Client: The target is a bacterial isochorismatase-like domain-containing protein: MKTVKVRKIVITQQKSALIVIDLQNDFTLENGKAHACTTQVDRLIPVVNKLSKQFIEKQQDVVYIQTEWSNPLVKLLTGNSVAKGTKGAEFDSRLKIVSNNIFTKGNRNIFSSSEFVKFLQTNSIAHLYLVGLATDYCIKVSAEHAIANGYGVTVVRDAVAAYKCGNFEKSLQVLSSKNVVVVESADIT

The starting minibinder is: DLGEFEGIFRFLPSPEAAREFAELFEKGKKTGDLKKLHKEMLEMYKRLASEEENPSLKKHHERVVKYLEKDEEKAEKEMKEIIENF

Co-folded model of the target and the binder:
């Protein structure tokens, strides 16, 4: 009784955003310097494009997060992956960009971008739909931080990839155990 | 476990080296001993550079050695940031 009624009211009264994380060439392409599980990436990109179109049609926000490593040692150790101004740092050309809400993070956590945090507050966003990569890396850290700070978090399993292919199911189970809702993209509409 | 450093591991010569790298950072995280972490990372990369036959990877390891030697305190602060945020 109370949980069903509260969830309906909360969804109606809360604003959501689709957060597209780290879909840059060095992470998405097989020849990328730090590529994730590319079979999962190839699957997720069409799903992300469909979801982003749906969010815009429903007047909900779509946000793109890109990584530029801020730590000089990390830059060196990663072979200068996603370095500003390189092809590796550019968004994958298969991604259909539908908004100007693009924010840069210097580490794994999307909340390290003060401009992103300000965007969430200014637009009264209370629920985050996380898509992109990686469920065992940036998505993991960012989802945990979001839950700890009172955001609702949903991960769309057919719109995400793990960094290591074998970690996909385990990483989603870990997220689910931490109050992250895990759904298929078809369940959102 | 090792997935947290996967992007870095592409620049290491073997799964064994990747495990060693991860173990050093896990140890540094547990103990907070950044001087020891710096020393062990430097020793690891010196060994990797001396053993590596691939010229491109050898050059990469040598660049890491040079960087770690240049300014120990700066590298330690950067290692602390990795432990906390990476």
């Amino acid at each position: 009784m109370k949980t069903v009624k509260v969830r309906k009211i909360v969804i109606t009264q809360q604003k959501s955003a689709l957060i597209v994380i780290d879909l840059q060439n060095d992470f998405t392409l097989e020849n990328g310097k730090a590529h994730a599980c590319t079979t999962q990436v190839d699957r997720l990109i069409p799903v992300v494009n469909k979801l982003s179109k749906q969010f815009i049609e429903k007047q909900q926000d779509v946000v793109y997060i890109q990584t530029e490593w801020s730590n000089p040692l990390v830059k060196l150790l990663t072979g200068n992956s996603v370095a500003k101004g390189t092809k590796g740092a550019e968004f994958d050309s298969r991604l259909k960009i539908v908004s100007n809400n693009i924010f840069t993070k210097g580490n794994r956590n999307i909340f390290s971008s003060s401009e992103f945090v300000k965007f969430l507050q200014t637009n009264s966003i209370a629920h985050l739909y996380l898509v992109g990569l990686a469920t065992d890396y940036c998505i993991k850290v960012s989802a945990e931080h979001a839950i700890a700070n009172g955001y609702g978090v949903t991960v769309v399993r057919d719109a995400v990839a793990a960094y290591k292919c074998g970690n996909f199911e385990k990483s989603l189970q870990v997220l689910s155990s931490k109050n992250v809702v895990v759904v298929e993209s078809a369940d959102i509409t | 476990d090792l997935g947290e450093f996967e992007g870095i591991f592409r620049f290491l010569p073997s799964p064994e080296a990747a495990r060693e790298f991860a173990e050093l950072f896990e140890k540094g995280k547990k103990t907070g001993d950044l001087k020891k972490l710096h020393k062990e990372m430097l020793e690891m990369y010196k060994r990797l550079a001396s053993e590596e036959e691939n010229p491109s990877l050898k050059k990469h390891h040598e660049r890491v050695v040079k960087y770690l030697e240049k300014d120990e305190e700066k590298a330690e602060k950067e290692m602390k940031e990795i432990i906390e945020n990476f």

Consultant: Every structure and binding outcome here comes from computation, not measurement.

Client: The first variant has G3D, F11Y and E81D. In the binder, G3 in helix 1 grazes target Y137 and N167, loop residue F11 rests on target T78 and G79, and E81 in helix 5 hydrogen-bonds to target N71.

Consultant: Predicted affinity is higher, and this becomes the parent. Y11 and D81 keep their predecessors' contacts, while D3 forms a salt bridge with target K164. That charge pair may help, though the replacements are not separated.

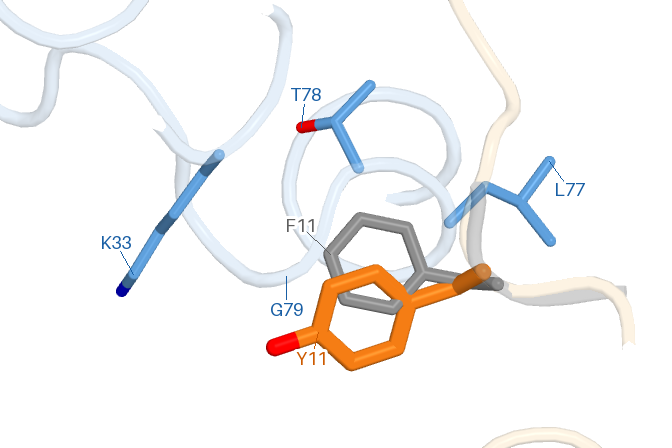
F11Y beside target K33, L77, T78 and G79, with the old side chain gray, the new one orange and target residues blue. These views use one predicted model apiece and draw its polar contacts as dashes; the text counts only contacts that most of the models share.

Client: What about R63E, I82L and F86L? R63 in helix 4 brushes target L76, and I82 in helix 5 lies against target L73 and V74. The terminal F86 sits among target W69, N71, V74, G106 and N107, with backbone hydrogen bonds to R108 and Y137.

Consultant: Computed binding goes down sharply. L82 loses target L73, and L86 touches only target R108. Leucine probably cannot fill the ring's site, although the other replacements may contribute.

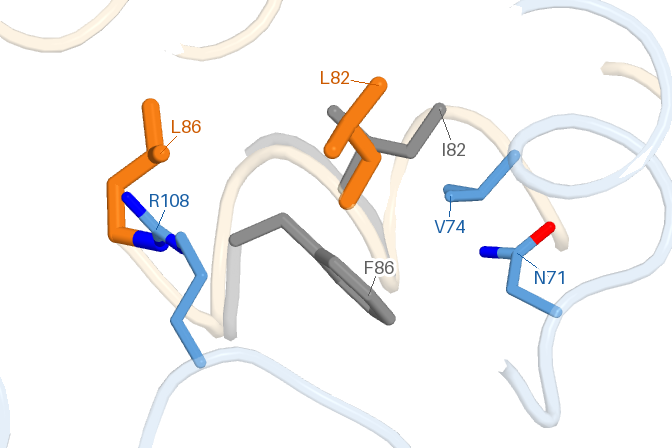
F86L and I82L near target N71, V74 and R108, with the old binder laid onto the new pose.

Client: Next come I8V, R10M and V64E. I8 in helix 1 meets target Y137 and Y163, loop residue R10 hydrogen-bonds to target H35, and V64 in helix 4 contacts target L76 and L77.

Consultant: Predicted affinity is far lower, and no reliable pose emerges. Forcing a glutamate against two leucines is a plausible cause.

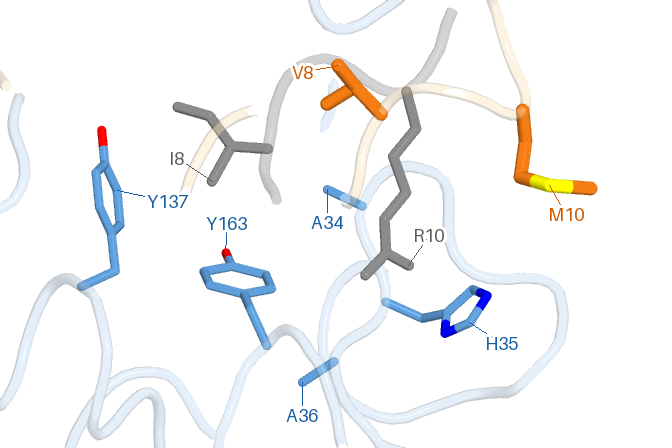
R10M and I8V near target A34, H35, A36, Y137 and Y163, with the variant laid onto the parent's pose.

Client: And R10K with Y11K? These change the loop residues that meet target H35, T78 and G79.

Consultant: Computed binding is about unchanged, so the parent stays. Both lysines only skim the target, suggesting that neither R10's hydrogen bonds nor Y11's ring is essential.

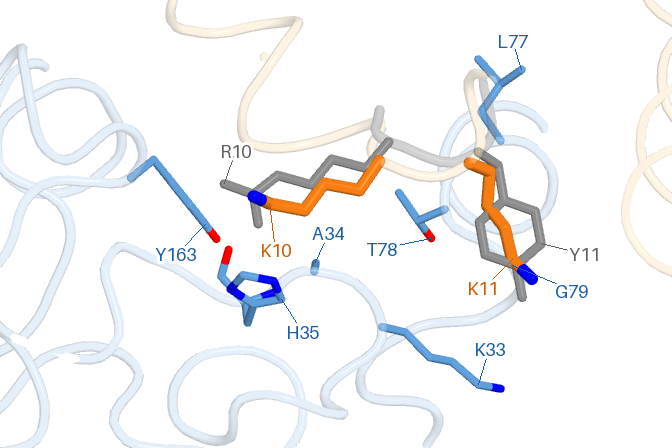
R10K and Y11K beside target K33, H35, T78 and G79.

Client: How do R63Q, A75Y and F86H fare? R63 and helix 5's A75 lightly touch target L76 and L73 respectively, while F86 fills the site by target W69.

Consultant: Predicted affinity is much lower. Q63 remains peripheral, and Y75 finds no stable partner. H86 keeps target W69, V74 and N107 but loses both backbone hydrogen bonds. A smaller, more polar ring may fit less well, though it need not explain the whole drop.

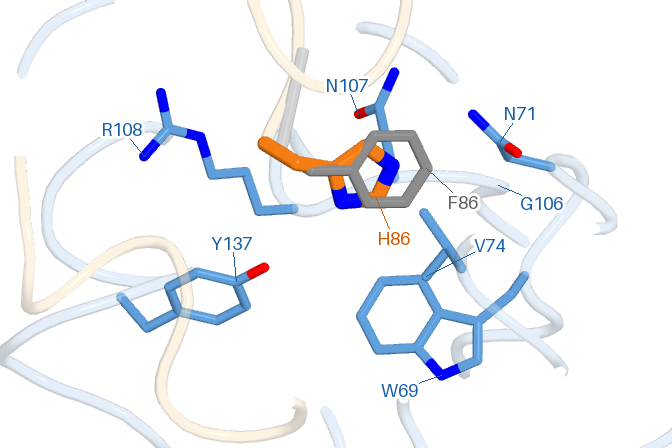
F86H among target W69, V74, N107, R108 and Y137.

Client: Consider V64A and Y67S in helix 4. V64 covers target L76 and L77, and Y67 covers target L73 and L76.

Consultant: Computed binding goes down steeply, leaving the pose uncertain. Shrinking both side chains likely removes the hydrophobic surface these leucines need.

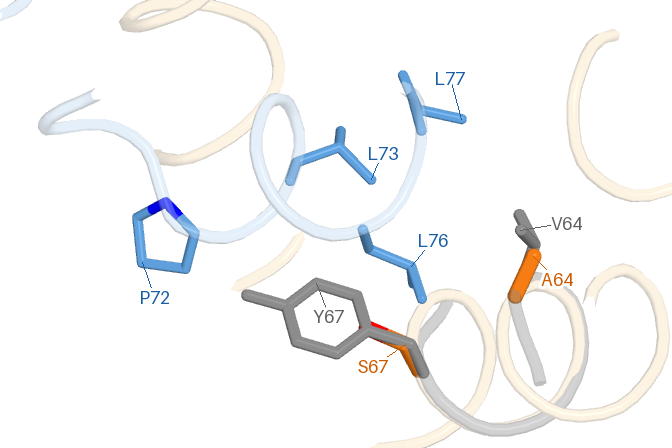
V64A and Y67S facing target L73, L76 and L77, with the variant laid onto the parent's pose.

Client: What of E78R and N85T in helix 5? E78 lies along target N71, P72 and L73, with a backbone hydrogen bond to N71. N85 touches target N107.

Consultant: Here predicted affinity is lower. R78 retains only a glancing contact with target L73, and T85 meets target W69 and V74 instead. Binder F21 and H60 also lose target L77, so the cost may come from a loosened grip along that helix.

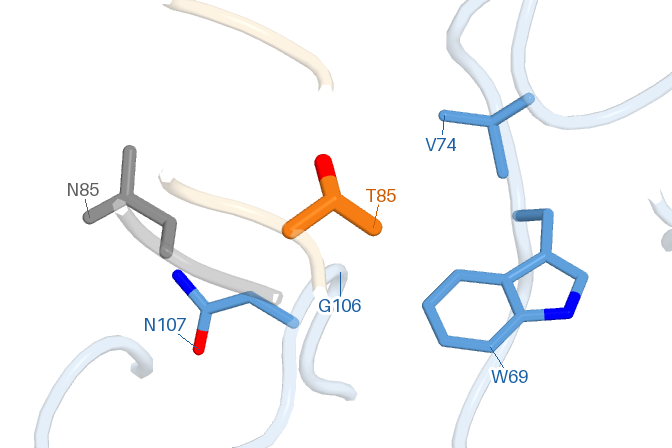
N85T near target W69, V74, G106 and N107.

Client: Suppose I8M joins R10K, changing the contacts with target Y137, Y163 and H35.

Consultant: Predicted affinity holds roughly steady, and the parent is retained. M8 reaches target V74, while K10 again sits loosely. Methionine seems to trade one hydrophobic contact for another.

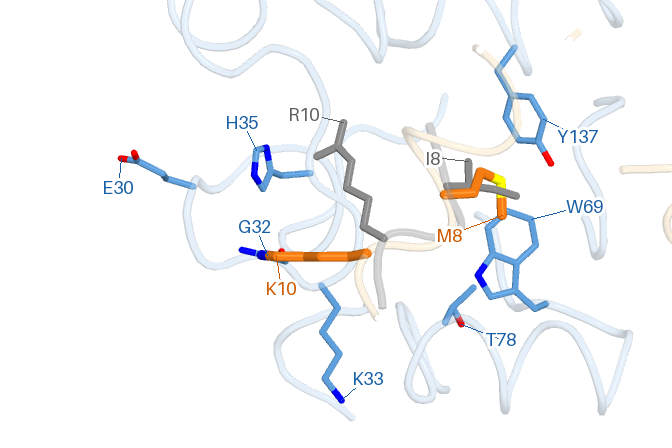
R10K and I8M near target K33, H35, W69 and Y137.

Client: Then E4D and G7D in helix 1? E4 forms salt bridges with target R108 and K140 and touches Y137. G7 just reaches target Y163.

Consultant: Computed binding goes down a long way. D4 keeps both bridges, but D7 lodges against target Y137, Y163 and K164, close to the acidic D136. Repulsion there could outweigh its backbone hydrogen bond to Y163. Binder F86 also loses several contacts.

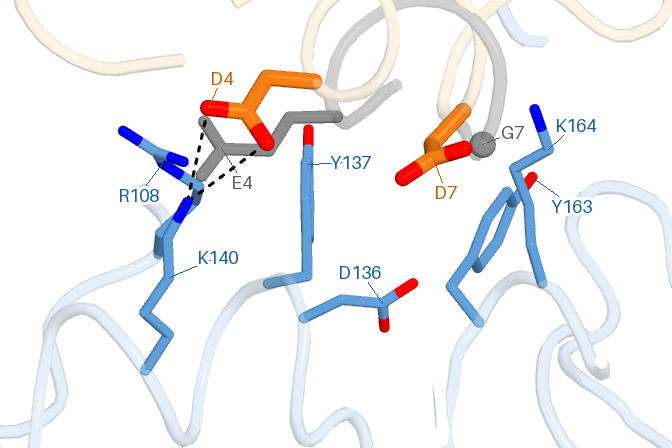
E4D and G7D among target R108, D136, Y137, K140, Y163 and K164.

Client: Now R10I, E78K and F86Y. The old residues engage target H35, the N71 to L73 stretch and the W69 site, respectively.

Consultant: The result is a far lower predicted affinity, without a trustworthy pose to explain it. E78K is one suspect, since the variant with arginine there also lost ground.

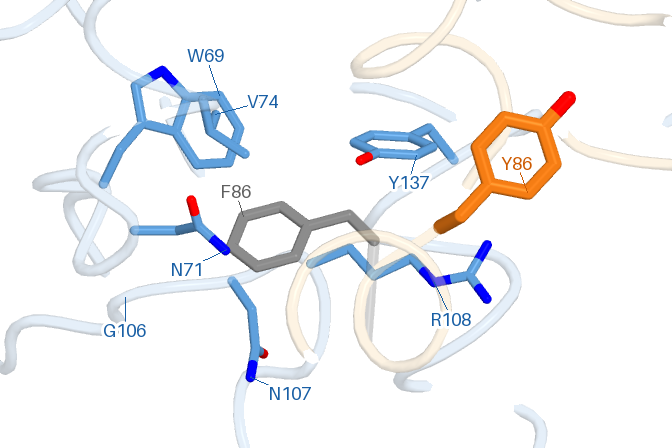
F86Y near target W69, N71, V74 and N107, with the variant laid onto the parent's pose.

Client: What happens with I82H and F86I, at the two residues flanking target V74?

Consultant: Computed binding goes down markedly. H82 loses target L73, and I86 contacts only target R108. This echoes the leucine pair and suggests that the site prefers a ring, though position 82 changes both times.

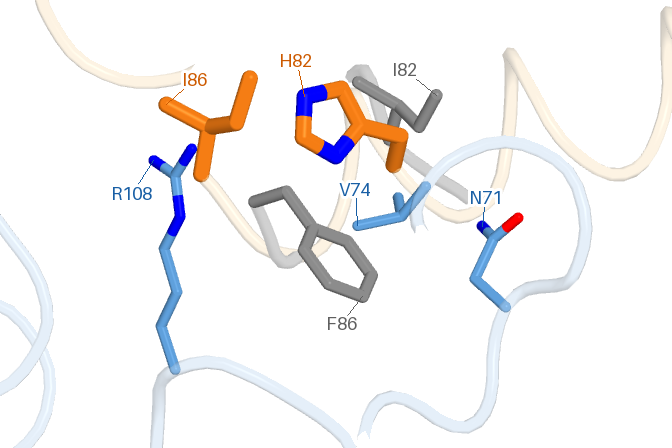
F86I and I82H near target N71, V74 and R108, with the old binder laid onto the new pose.

Client: D3G and D81E restore two starting residues. D3 pairs with target K164, and D81 hydrogen-bonds to target N71.

Consultant: Predicted affinity is lower. E81 keeps its hydrogen bond, but the salt bridge disappears, as does binder F86's backbone bond to target Y137. At least one of these aspartates apparently matters, perhaps D3 through its charge.

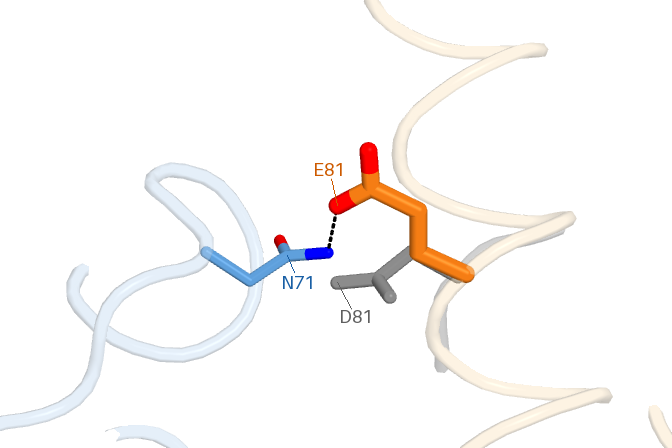
D81E beside target N71.

Client: How about E6K, R10E and F86Y? E6 in helix 1 forms a salt bridge with target K164, R10 binds target H35, and F86 occupies the W69 site.

Consultant: Computed binding stays about level, so the parent stands. K6 and E10 make only faint contact. Y86 preserves most of the ring's packing and hydrogen-bonds to the target backbone at N71 and G106. Tyrosine looks tolerated, which points to R10I or E78K in the earlier F86Y variant.

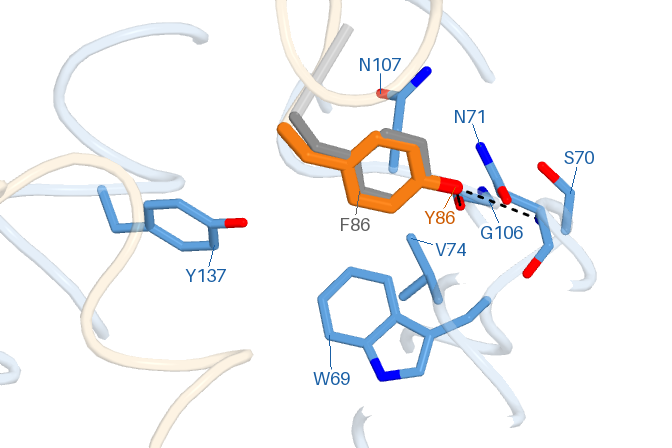
F86Y among target W69, N71, V74, G106, N107 and Y137.

Client: And I8K with F86H? I8 leans on target Y137 and Y163, and F86's partners include target N71 and G106.

Consultant: This time computed binding goes down. K8 hydrogen-bonds to target Y137, but H86 loses target N71, G106 and the bond to R108. Histidine again seems an incomplete substitute, though the lysine may share the cost.

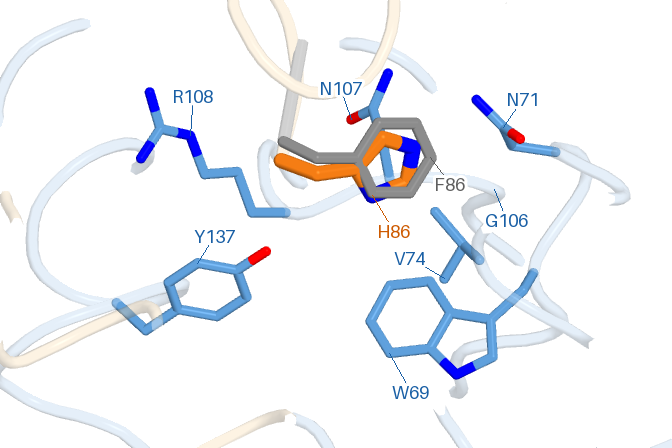
F86H near target W69, N71, V74, G106 and R108.

Client: Take G7F and Y11Q. G7 has scant contact with target Y163, and Y11 lies over target T78 and G79.

Consultant: Predicted affinity is higher, making this the new parent. F7 nestles against target W69, T78, Y137 and Y163. Q11 keeps Y11's partners and hydrogen-bonds to the backbone of target K33, while binder D3 gains a bond to target N167. Filling an aromatic hollow with a ring is a likely reason, but Q11 may also help.

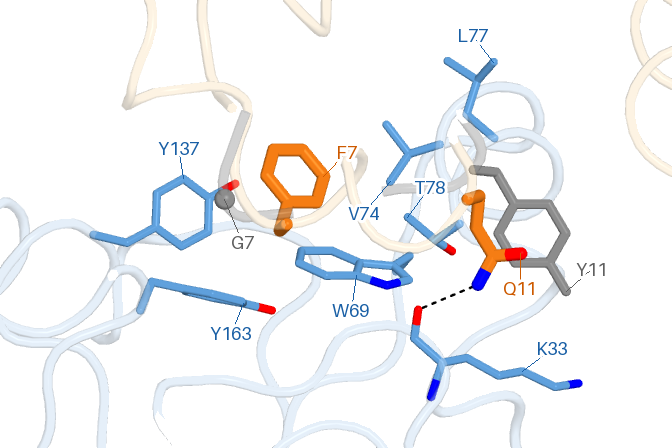
Y11Q and G7F among target K33, W69, T78, Y137 and Y163.

Client: On that parent, what do R10I and D81E do? R10 lies along target K33, A34 and H35, hydrogen-bonding to H35, and D81 bonds to target N71.

Consultant: Computed binding goes down, and the pose shifts. E81 still bonds to target N71, but I10 meets target L77, and binder F7 loses target W69. Since lysine and glutamate were tolerated at position 10, the trouble may be a hydrophobic residue pulling the loop aside, or E81 itself.

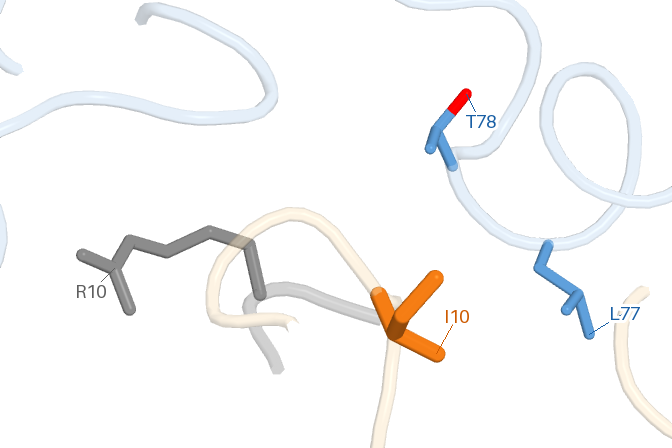
R10I near target L77 and T78, with the old binder laid onto the new pose.

Client: Which design is best overall?

Consultant: The one carrying G3D, G7F, F11Q and E81D. Its predicted affinity is far higher than the starting design's, and its modelled interface is confident: DLDEFEFIFRQLPSPEAAREFAELFEKGKKTGDLKKLHKEMLEMYKRLASEEENPSLKKHHERVVKYLEKDEEKAEKEMKDIIENF

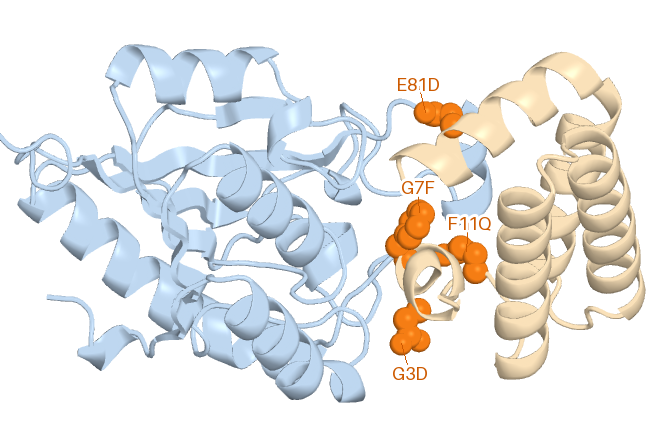
The final complex, with the target pale blue, the binder pale orange and side chains that differ from the start as orange spheres.

Client: What does this target want from a binder?

Consultant: The predictions favor hydrophobic cover for target L73, V74, L76 and L77, supplied by binder V64, Y67 and I82, with I8, F21, Y45, H60 and M79 around them. They also favor two aromatic anchors by target W69: phenylalanine at binder position 7, and phenylalanine or tyrosine at 86. At the rim, they favor binder D3 facing target K164, and E78 and D81 by target N71. Binder positions 10 and 11 accept several polar side chains.

The predictions argue against charge or lost bulk opposite the leucines, an acid at binder position 7, a base at 78, a hydrophobic residue at 10, and leucine, isoleucine or histidine at 86. Each of these preferences is inferred from replacements made in combination.